# Nanobody substitutions at a site on a halobacterial RNA 2',3'-cyclic phosphodiesterase

An arginine on a strand of the target, the RNA 2',3'-cyclic phosphodiesterase from Halobacteria, met both kinds of charge in the starting complex: it formed a salt bridge with an aspartate of the nanobody binder while lying against one of that binder's arginines. Further arginines, histidines and hydrophobic side chains lined the site, which also took in an acidic loop.

Target sequence: MPRLFVSVDLPERLTGAFADVQELLRGTESLRFTDPAQAHCTLKFLGDADESRVGDVVEALESAVDSAAVDPFESEVGGLGVFPSTDYISVVWVGIRERYGADELTRLAEAVERETVNRGFDEADHTFTPHFTLARMDDARGKREVLDYLDEDPTVGRFEVDEIRLTESTLTEEGPEYETRARVSL

Starting nanobody: QVKLEESGGGSVQTGGSLRLTCAASGRTFILRIMGWFRQAPGKEREFVSGIFRSGDPLGYADSVKGRFTISRDNAKNTVDLQMNSLKPEDTAIYYCAAFDIDGPDDGPYGFHYWGQGTQVTVSS

Predicted complex (target, then binder):
Amino acid sequence: MPRLFVSVDLPERLTGAFADVQELLRGTESLRFTDPAQAHCTLKFLGDADESRVGDVVEALESAVDSAAVDPFESEVGGLGVFPSTDYISVVWVGIRERYGADELTRLAEAVERETVNRGFDEADHTFTPHFTLARMDDARGKREVLDYLDEDPTVGRFEVDEIRLTESTLTEEGPEYETRARVSL
Amino acid sequence: QVKLEESGGGSVQTGGSLRLTCAASGRTFILRIMGWFRQAPGKEREFVSGIFRSGDPLGYADSVKGRFTISRDNAKNTVDLQMNSLKPEDTAIYYCAAFDIDGPDDGPYGFHYWGQGTQVTVSS
Repeated sequence: MPRLFVSVDLPERLTGAFADVQELLRGTESLRFTDPAQAHCTLKFLGDADESRVGDVVEALESAVDSAAVDPFESEVGGLGVFPSTDYISVVWVGIRERYGADELTRLAEAVERETVNRGFDEADHTFTPHFTLARMDDARGKREVLDYLDEDPTVGRFEVDEIRLTESTLTEEGPEYETRARVSL
Repeated sequence: QVKLEESGGGSVQTGGSLRLTCAASGRTFILRIMGWFRQAPGKEREFVSGIFRSGDPLGYADSVKGRFTISRDNAKNTVDLQMNSLKPEDTAIYYCAAFDIDGPDDGPYGFHYWGQGTQVTVSS
């Protein structure tokens, strides 16, 4: 069964700047950094789905794009955050600037949520926060240092968001592999 | 292809103790963080505690700190929640949850795998 999620991917030209932001955290213990070439902003995690449901998902995404009525837009990737909270850090991420794409991404994510739920997929268990994951924590040792960096306000760069993707995730012995199953233009 | 099953729920009086166990099966090597959430009647589901694969606790909700202890046995693929000094306010359905090692990270509590829940009832 394919493991699916809906994403906006970081363009290749920004992978160097993304890695530069990761470098701010390089000395912190217990951080496992993501591959900048695989960086993405998840709009909705769908989980394991029958191959027969992929067409339904693509139709949901097409309907979501139509109903969201969001034209291609500039986004600015910047600003550090953590999940789930400053009290319990498991993920360190870089966000999307509020006046440069965050509202548009949120509208897309909400439309994707509605259209996929209307077609029998599970509701998300959280509100949407647009972000790109920089690193994951493997234990609690680096928490204090991560908290110290939260006041930094790094910028990765800007890019035009002009599509959303249906992406398949496969965990292999060499790590996660991602495959684009479909693209839906804005 | 990961399944989580909780056990150890039940009824106990104020001041009592219970131990919850979550058993993971399937492709468990992909699980990075496991933890516990709870949902009391009429309330939203809330985080209780989590634990890294290393055995370090991710943390504890303030309402349970000092009374609950989370532990993990990677050889058995289990996570336990020892609940001491229980109060009526701890009455809830307790859910095991897990977060895998790979992306995507899709939210603050983006745990991708959930158990069915086990009832804990603490009487006065």

All structures and substitution effects were computed rather than measured by experiment. Residues were numbered sequentially along each chain, not by an antibody scheme.

The binder's CDR3 ran past target R3, R32, F45, H126 and R136, the arginine described above. CDR1 reached target S90, R136 and L171, while CDR2 faced target Y88 and the acidic loop around D139. Each mutant was compared with the parent sequence, meaning the best design up to that point, and a substitution was carried forward only where stated.

## D105->I

With D105->I in place, the target was predicted to be engaged about as well as by the parent sequence. This CDR3 aspartate had formed a salt bridge with target R136 and a hydrogen bond with T133. Isoleucine gave these up, but kept the contact with target V91 and the backbone hydrogen bond to H131, and also reached F83. The added nonpolar contact may have offset the polar losses.

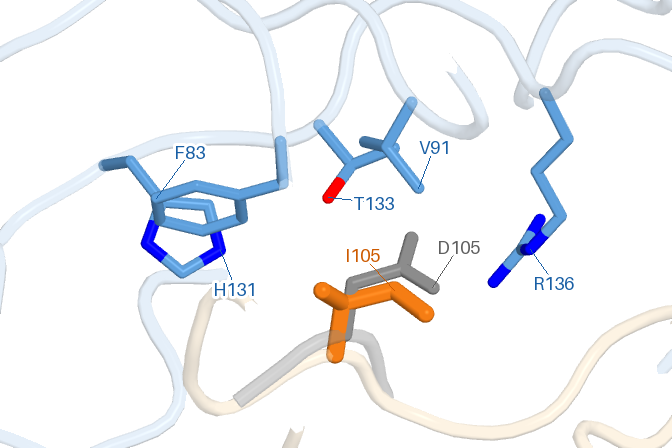
D105->I beside target F83, V91, T133 and R136, with the old side chain gray, the new one orange and target residues blue. Each close-up shows one of several predicted models, with close polar atoms joined by dashes; only those that persist from model to model count as bonds in the text.

## D56->L

The D56->L variant showed essentially unchanged predicted binding. In CDR2, the aspartate had rested on target A140, close to the like charge of D139. Leucine removed that pairing and lay against target D139 and R141 instead, apparently an even trade.

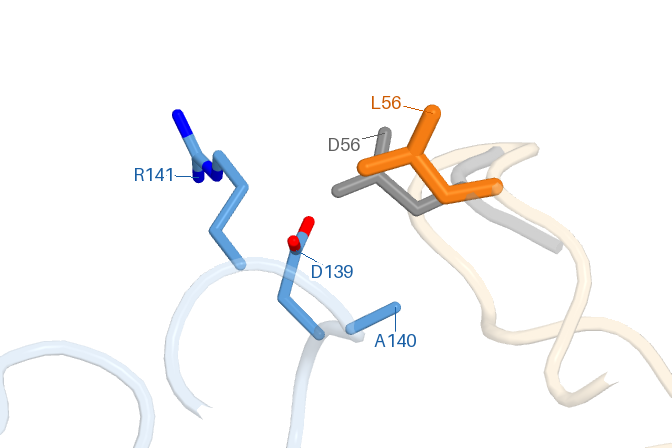
D56->L beside target D139, A140 and R141.

## G107->L

Predicted binding with G107->L worsened. The CDR3 glycine had only grazed target F83, H126 and H131. Leucine made fuller contact with target H126, but other contacts were redistributed: binder D102 gained a hydrogen bond to target Y178, while binder P104 left target F5. A bulky side chain here may have unseated the loop.

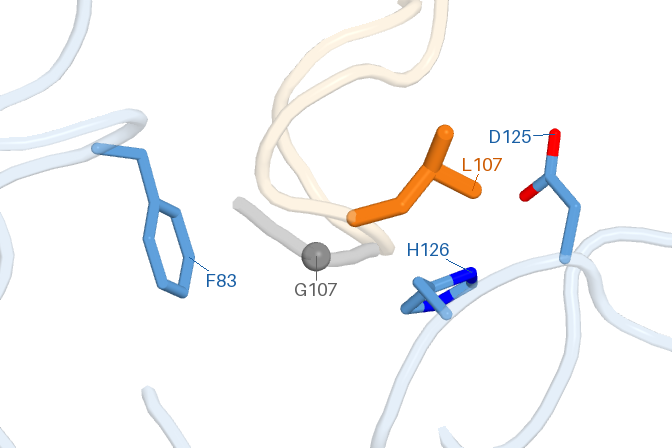
G107->L beside target F83, D125 and H126.

## G110->K

If G110->K was made, binding to the target was expected to be poorer. Lysine leaned on target H126, which this CDR3 glycine had scarcely reached. Among the accompanying changes, binder I101 and D105 lost their packing against target R32 and V91, respectively. The length of lysine, or its positive charge at an arginine-rich site, could have been responsible.

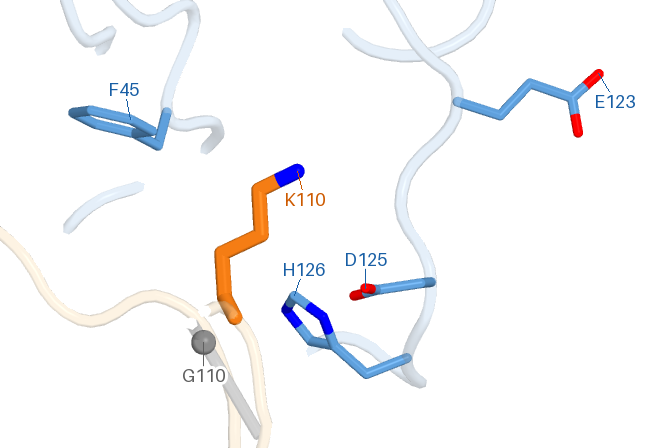
G110->K beside target F45, E123, D125 and H126.

## Y109->F

With Y109->F in place, the target was predicted to be engaged better than by the parent sequence. The CDR3 tyrosine had rested on target P84, and phenylalanine kept that contact while adding Y88. Removing the hydroxyl probably let the ring settle more closely into this nonpolar patch. Elsewhere, the backbone hydrogen bond of binder G103 moved from target R3 to R136. The substitution was carried forward.

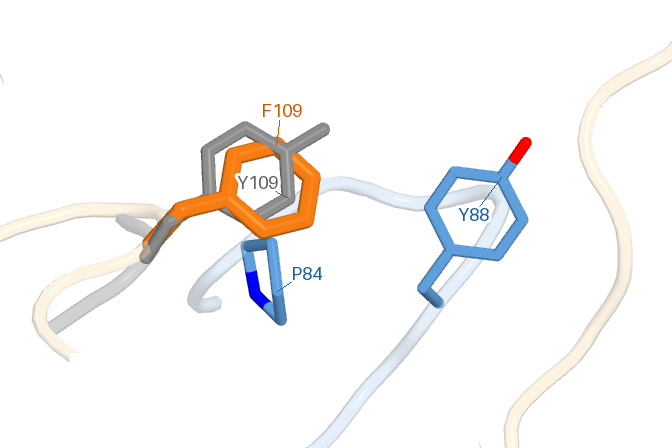
Y109->F beside target P84 and Y88.

## G110->A

The G110->A variant showed about the same computed binding as the parent sequence. Alanine turned the glycine's marginal approach to target H126 into a firm contact, and nothing changed elsewhere. The position thus seemed to have room for a methyl group, although filling that room brought no evident benefit.

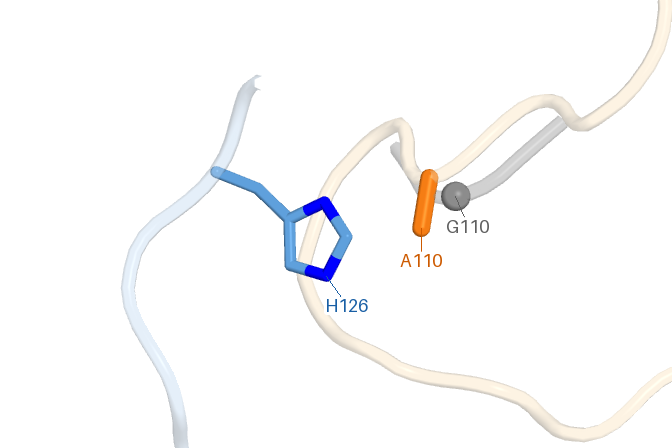
G110->A beside target H126.

## G107->Y

Modelled binding with G107->Y weakened. Unlike glycine, tyrosine lay firmly against target F45 and H126. However, binder D102 lost a salt bridge with target R32 and engaged Y178, and binder P104 again left target F5. As with leucine, local contact appeared to come at the expense of the preceding stretch of CDR3.

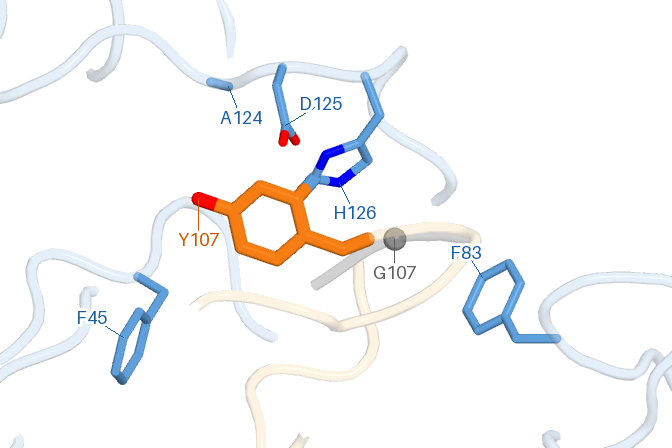
G107->Y beside target F45, F83, D125 and H126.

## G107->F

If G107->F was made, poorer binding was predicted. Phenylalanine only brushed target H126, yet binder D102 and P104 suffered the same losses as with tyrosine. Taken together, the three large replacements suggested that the loop depended on the small size or backbone freedom of glycine.

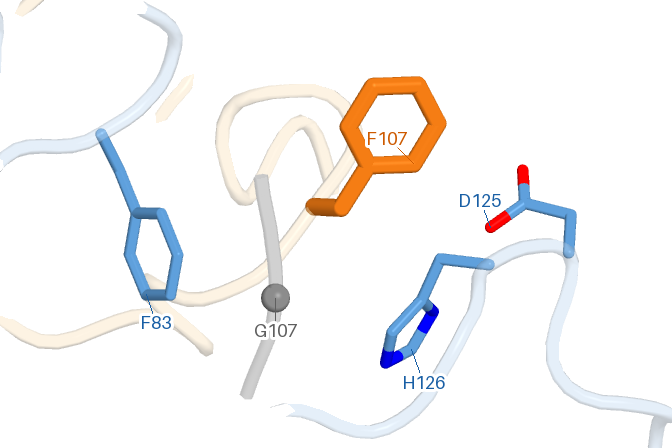
G107->F beside target F83, D125 and H126.

## F109->D

With F109->D in place, the target was predicted to be engaged far less well than by the parent sequence. The ring's contacts with target P84 and Y88 disappeared, and the new carboxylate sat near target D125. Loss of hydrophobic packing, compounded by repulsion between acids, plausibly explained the size of the decline.

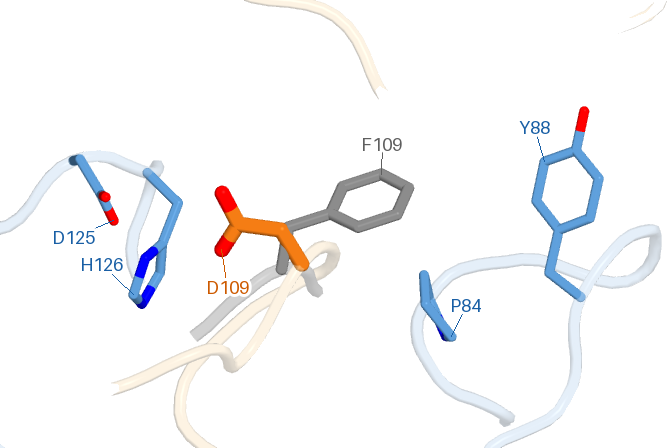
F109->D beside target P84, Y88, D125 and H126.

## H112->E

The H112->E variant showed poorer predicted binding. This histidine, late in CDR3, had lain against target F45, whereas glutamate found no lasting partner. A flexible, charged side chain was presumably a poor substitute for a ring beside an aromatic surface.

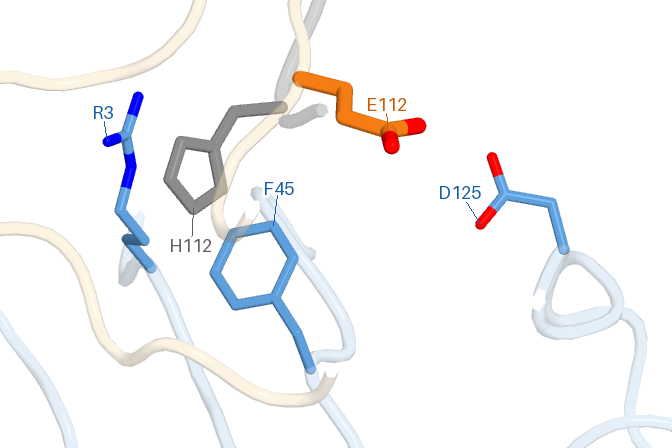
H112->E beside target R3, F45 and D125.

## R32->M

Computed binding with R32->M in the binder's CDR1 worsened sharply. Although close to the positive charges of target R32 and R136, the arginine had lain against R136 and hydrogen-bonded to target S90 and the backbone of M137. Methionine held no stable contact, and the nanobody shifted, bringing its framework residues F37 and E44 onto target P84 and T127, respectively. The arginine's hydrogen bonds, which the methionine side chain could not donate, probably helped to orient the binder.

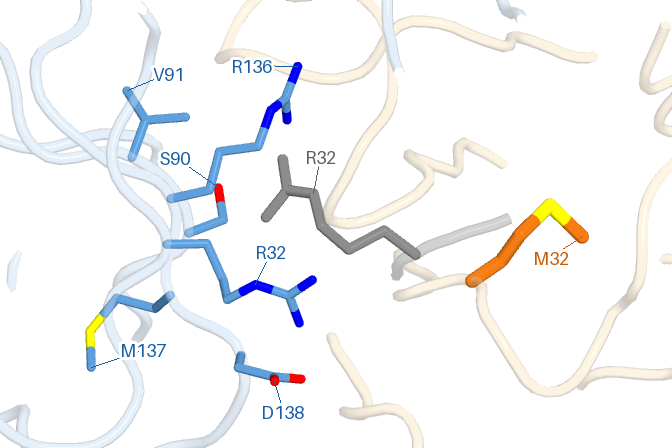
Binder R32->M beside target R32, S90, R136 and M137.

## D106->S

If D106->S was made, binding to the target was expected to be better. The CDR3 aspartate had contacted target T42, F45 and H126, while serine kept only hydrogen bonding to H126, so the local contacts did not explain the gain. Nearby, binder I101 regained its packing against target R32, binder D105 settled against target T133, and binder G103 returned from target R136 to R3. A smaller, neutral residue may have let the acidic loop seat more comfortably. The substitution joined F109 in the parent sequence.

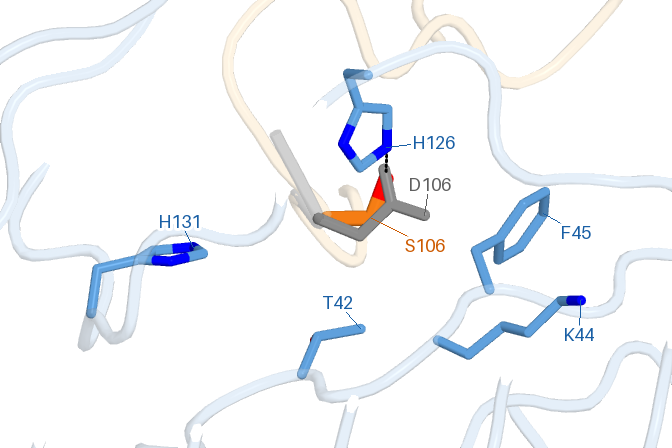
D106->S beside target T42, F45, H126 and H131.

## D105->I alongside S106 and F109

With D105->I in place in this background, the target was predicted to be engaged less well than by the parent sequence. Isoleucine again exchanged the polar bonds to target T133 and R136 for contact with F83. This time, binder R27 and R32 also lost hydrogen bonds to target L171 and S90, respectively. The charge of binder D105 may have mattered more once the neighbouring aspartate was gone, although the two backgrounds also differed at position 109.

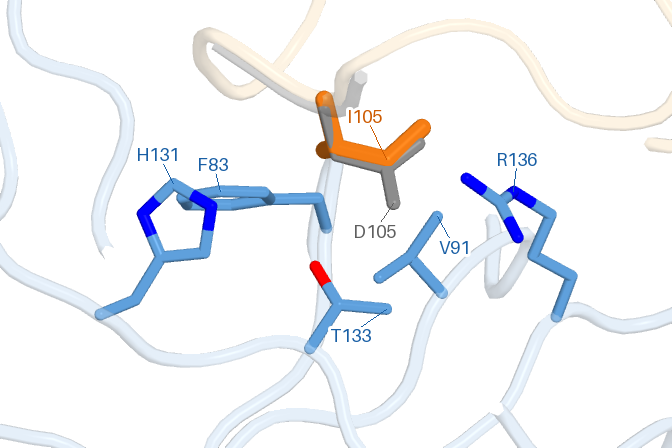
D105->I beside target F83, V91, H131, T133 and R136.

## I30->M

The I30->M variant showed little change in predicted binding. Both side chains at this CDR1 position rested on target L171. Some contacts shifted elsewhere, including loss of the hydrogen bond from binder R27 to the backbone of target L171, but either hydrophobic residue seemed adequate.

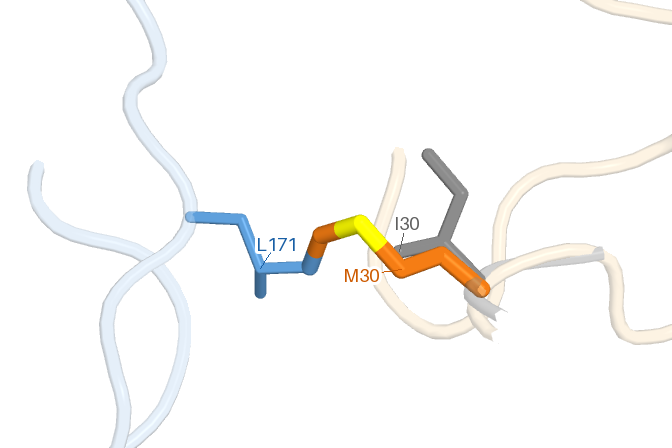
I30->M beside target L171.

## S54->R

Modelled binding with S54->R held at about the level of the parent sequence. The CDR2 serine had only skimmed target D138 and D139. Arginine formed a salt bridge with target D139 but also lay against the positively charged R141, so attraction and repulsion may have cancelled.

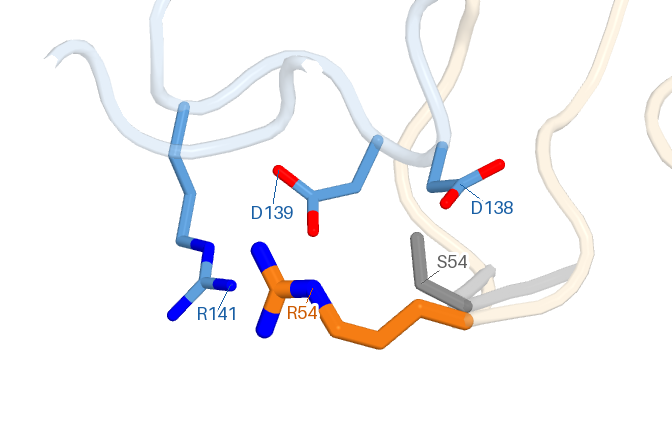
S54->R beside target D138, D139 and R141.

## D105->N

If D105->N was made, weaker binding was expected. Asparagine retained the backbone hydrogen bond to target H131 but lost the salt bridge with R136 and the contacts with V91 and T133. Because it resembled aspartate in size, the result pointed to the carboxylate as the useful feature in this background, consistent with the second isoleucine mutant.

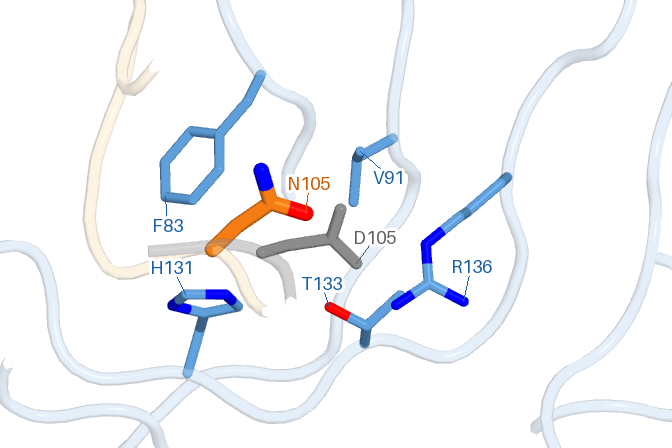
D105->N beside target V91, H131, T133 and R136.

## I101->P

With I101->P in place, predicted engagement of the target fell far below that of the parent sequence. The CDR3 isoleucine had held target R32 through both packing and a backbone hydrogen bond, whereas proline made only glancing contact with target R32 and R136. The binder's own R32 also rearranged, losing its hydrogen bonds to target S90 and pairing with D138. Proline, with its constrained ring and no amide hydrogen, probably distorted the backbone in a way that spread to CDR1.

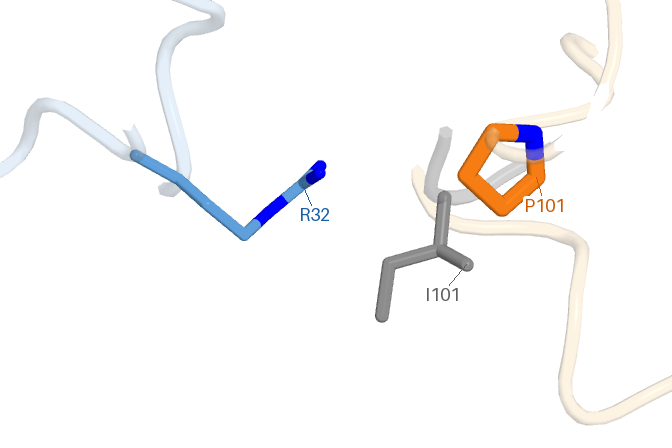
I101->P beside target R32.

## H112->W

The H112->W variant showed much poorer predicted binding. Tryptophan lost the histidine's contact with target F45 and established no persistent replacement. Binder G103 also lost its hydrogen bond to target R3, and binder D105 its packing against target T133. Aromatic character alone was evidently insufficient, and the larger ring may not have fitted.

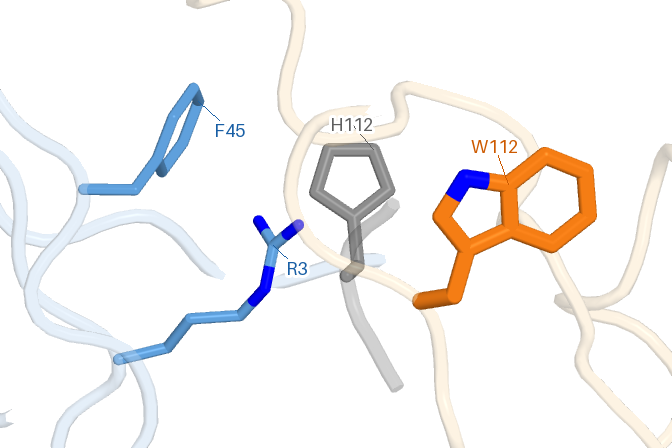
H112->W beside target R3 and F45.

## The design with D106->S and Y109->F

The best design overall combined D106->S and Y109->F. Its predicted binding was far better than that of the starting nanobody, and its interface was modelled with confidence.

Final nanobody: QVKLEESGGGSVQTGGSLRLTCAASGRTFILRIMGWFRQAPGKEREFVSGIFRSGDPLGYADSVKGRFTISRDNAKNTVDLQMNSLKPEDTAIYYCAAFDIDGPDSGPFGFHYWGQGTQVTVSS

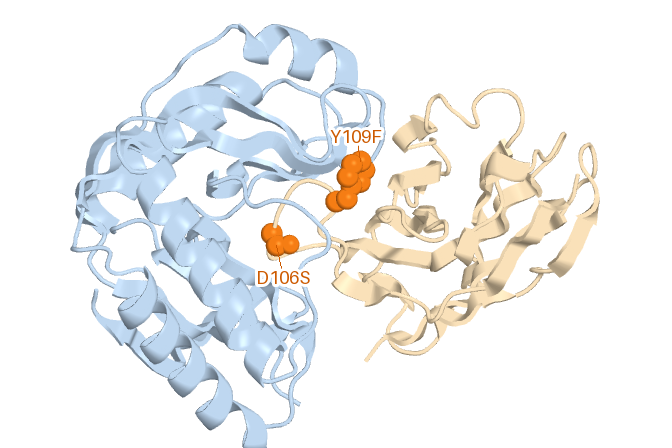
The whole final complex, with the target pale blue, the binder pale orange and the substituted side chains S106 and F109 as orange spheres.

The predictions favored an interface carried by CDR3 and oriented by binder R32, whose hydrogen bonds to target S90 and M137 appeared to outweigh the nearby like charges. Within CDR3, they favored isoleucine at 101 with its backbone bonded to target R32, a small neutral serine at 106 bonded to target H126 and, alongside that serine, aspartate at 105 for target T133 and R136. They also favored glycine at 107, a nonpolar phenylalanine at 109 against target P84 and Y88, and a compact histidine at 112 against target F45. Binder positions 30, 54 and 56 tolerated the substitutions tested, without gain.

The changes to avoid, on these predictions, were methionine at binder position 32, proline at 101, loss of the charge at 105 in the final background, bulk at 107, an acid at 109, lysine at 110, and glutamate or tryptophan at 112. Overall, the predictions favored subtle changes that appeared to preserve the seating of CDR3 over larger side chains that added a local contact.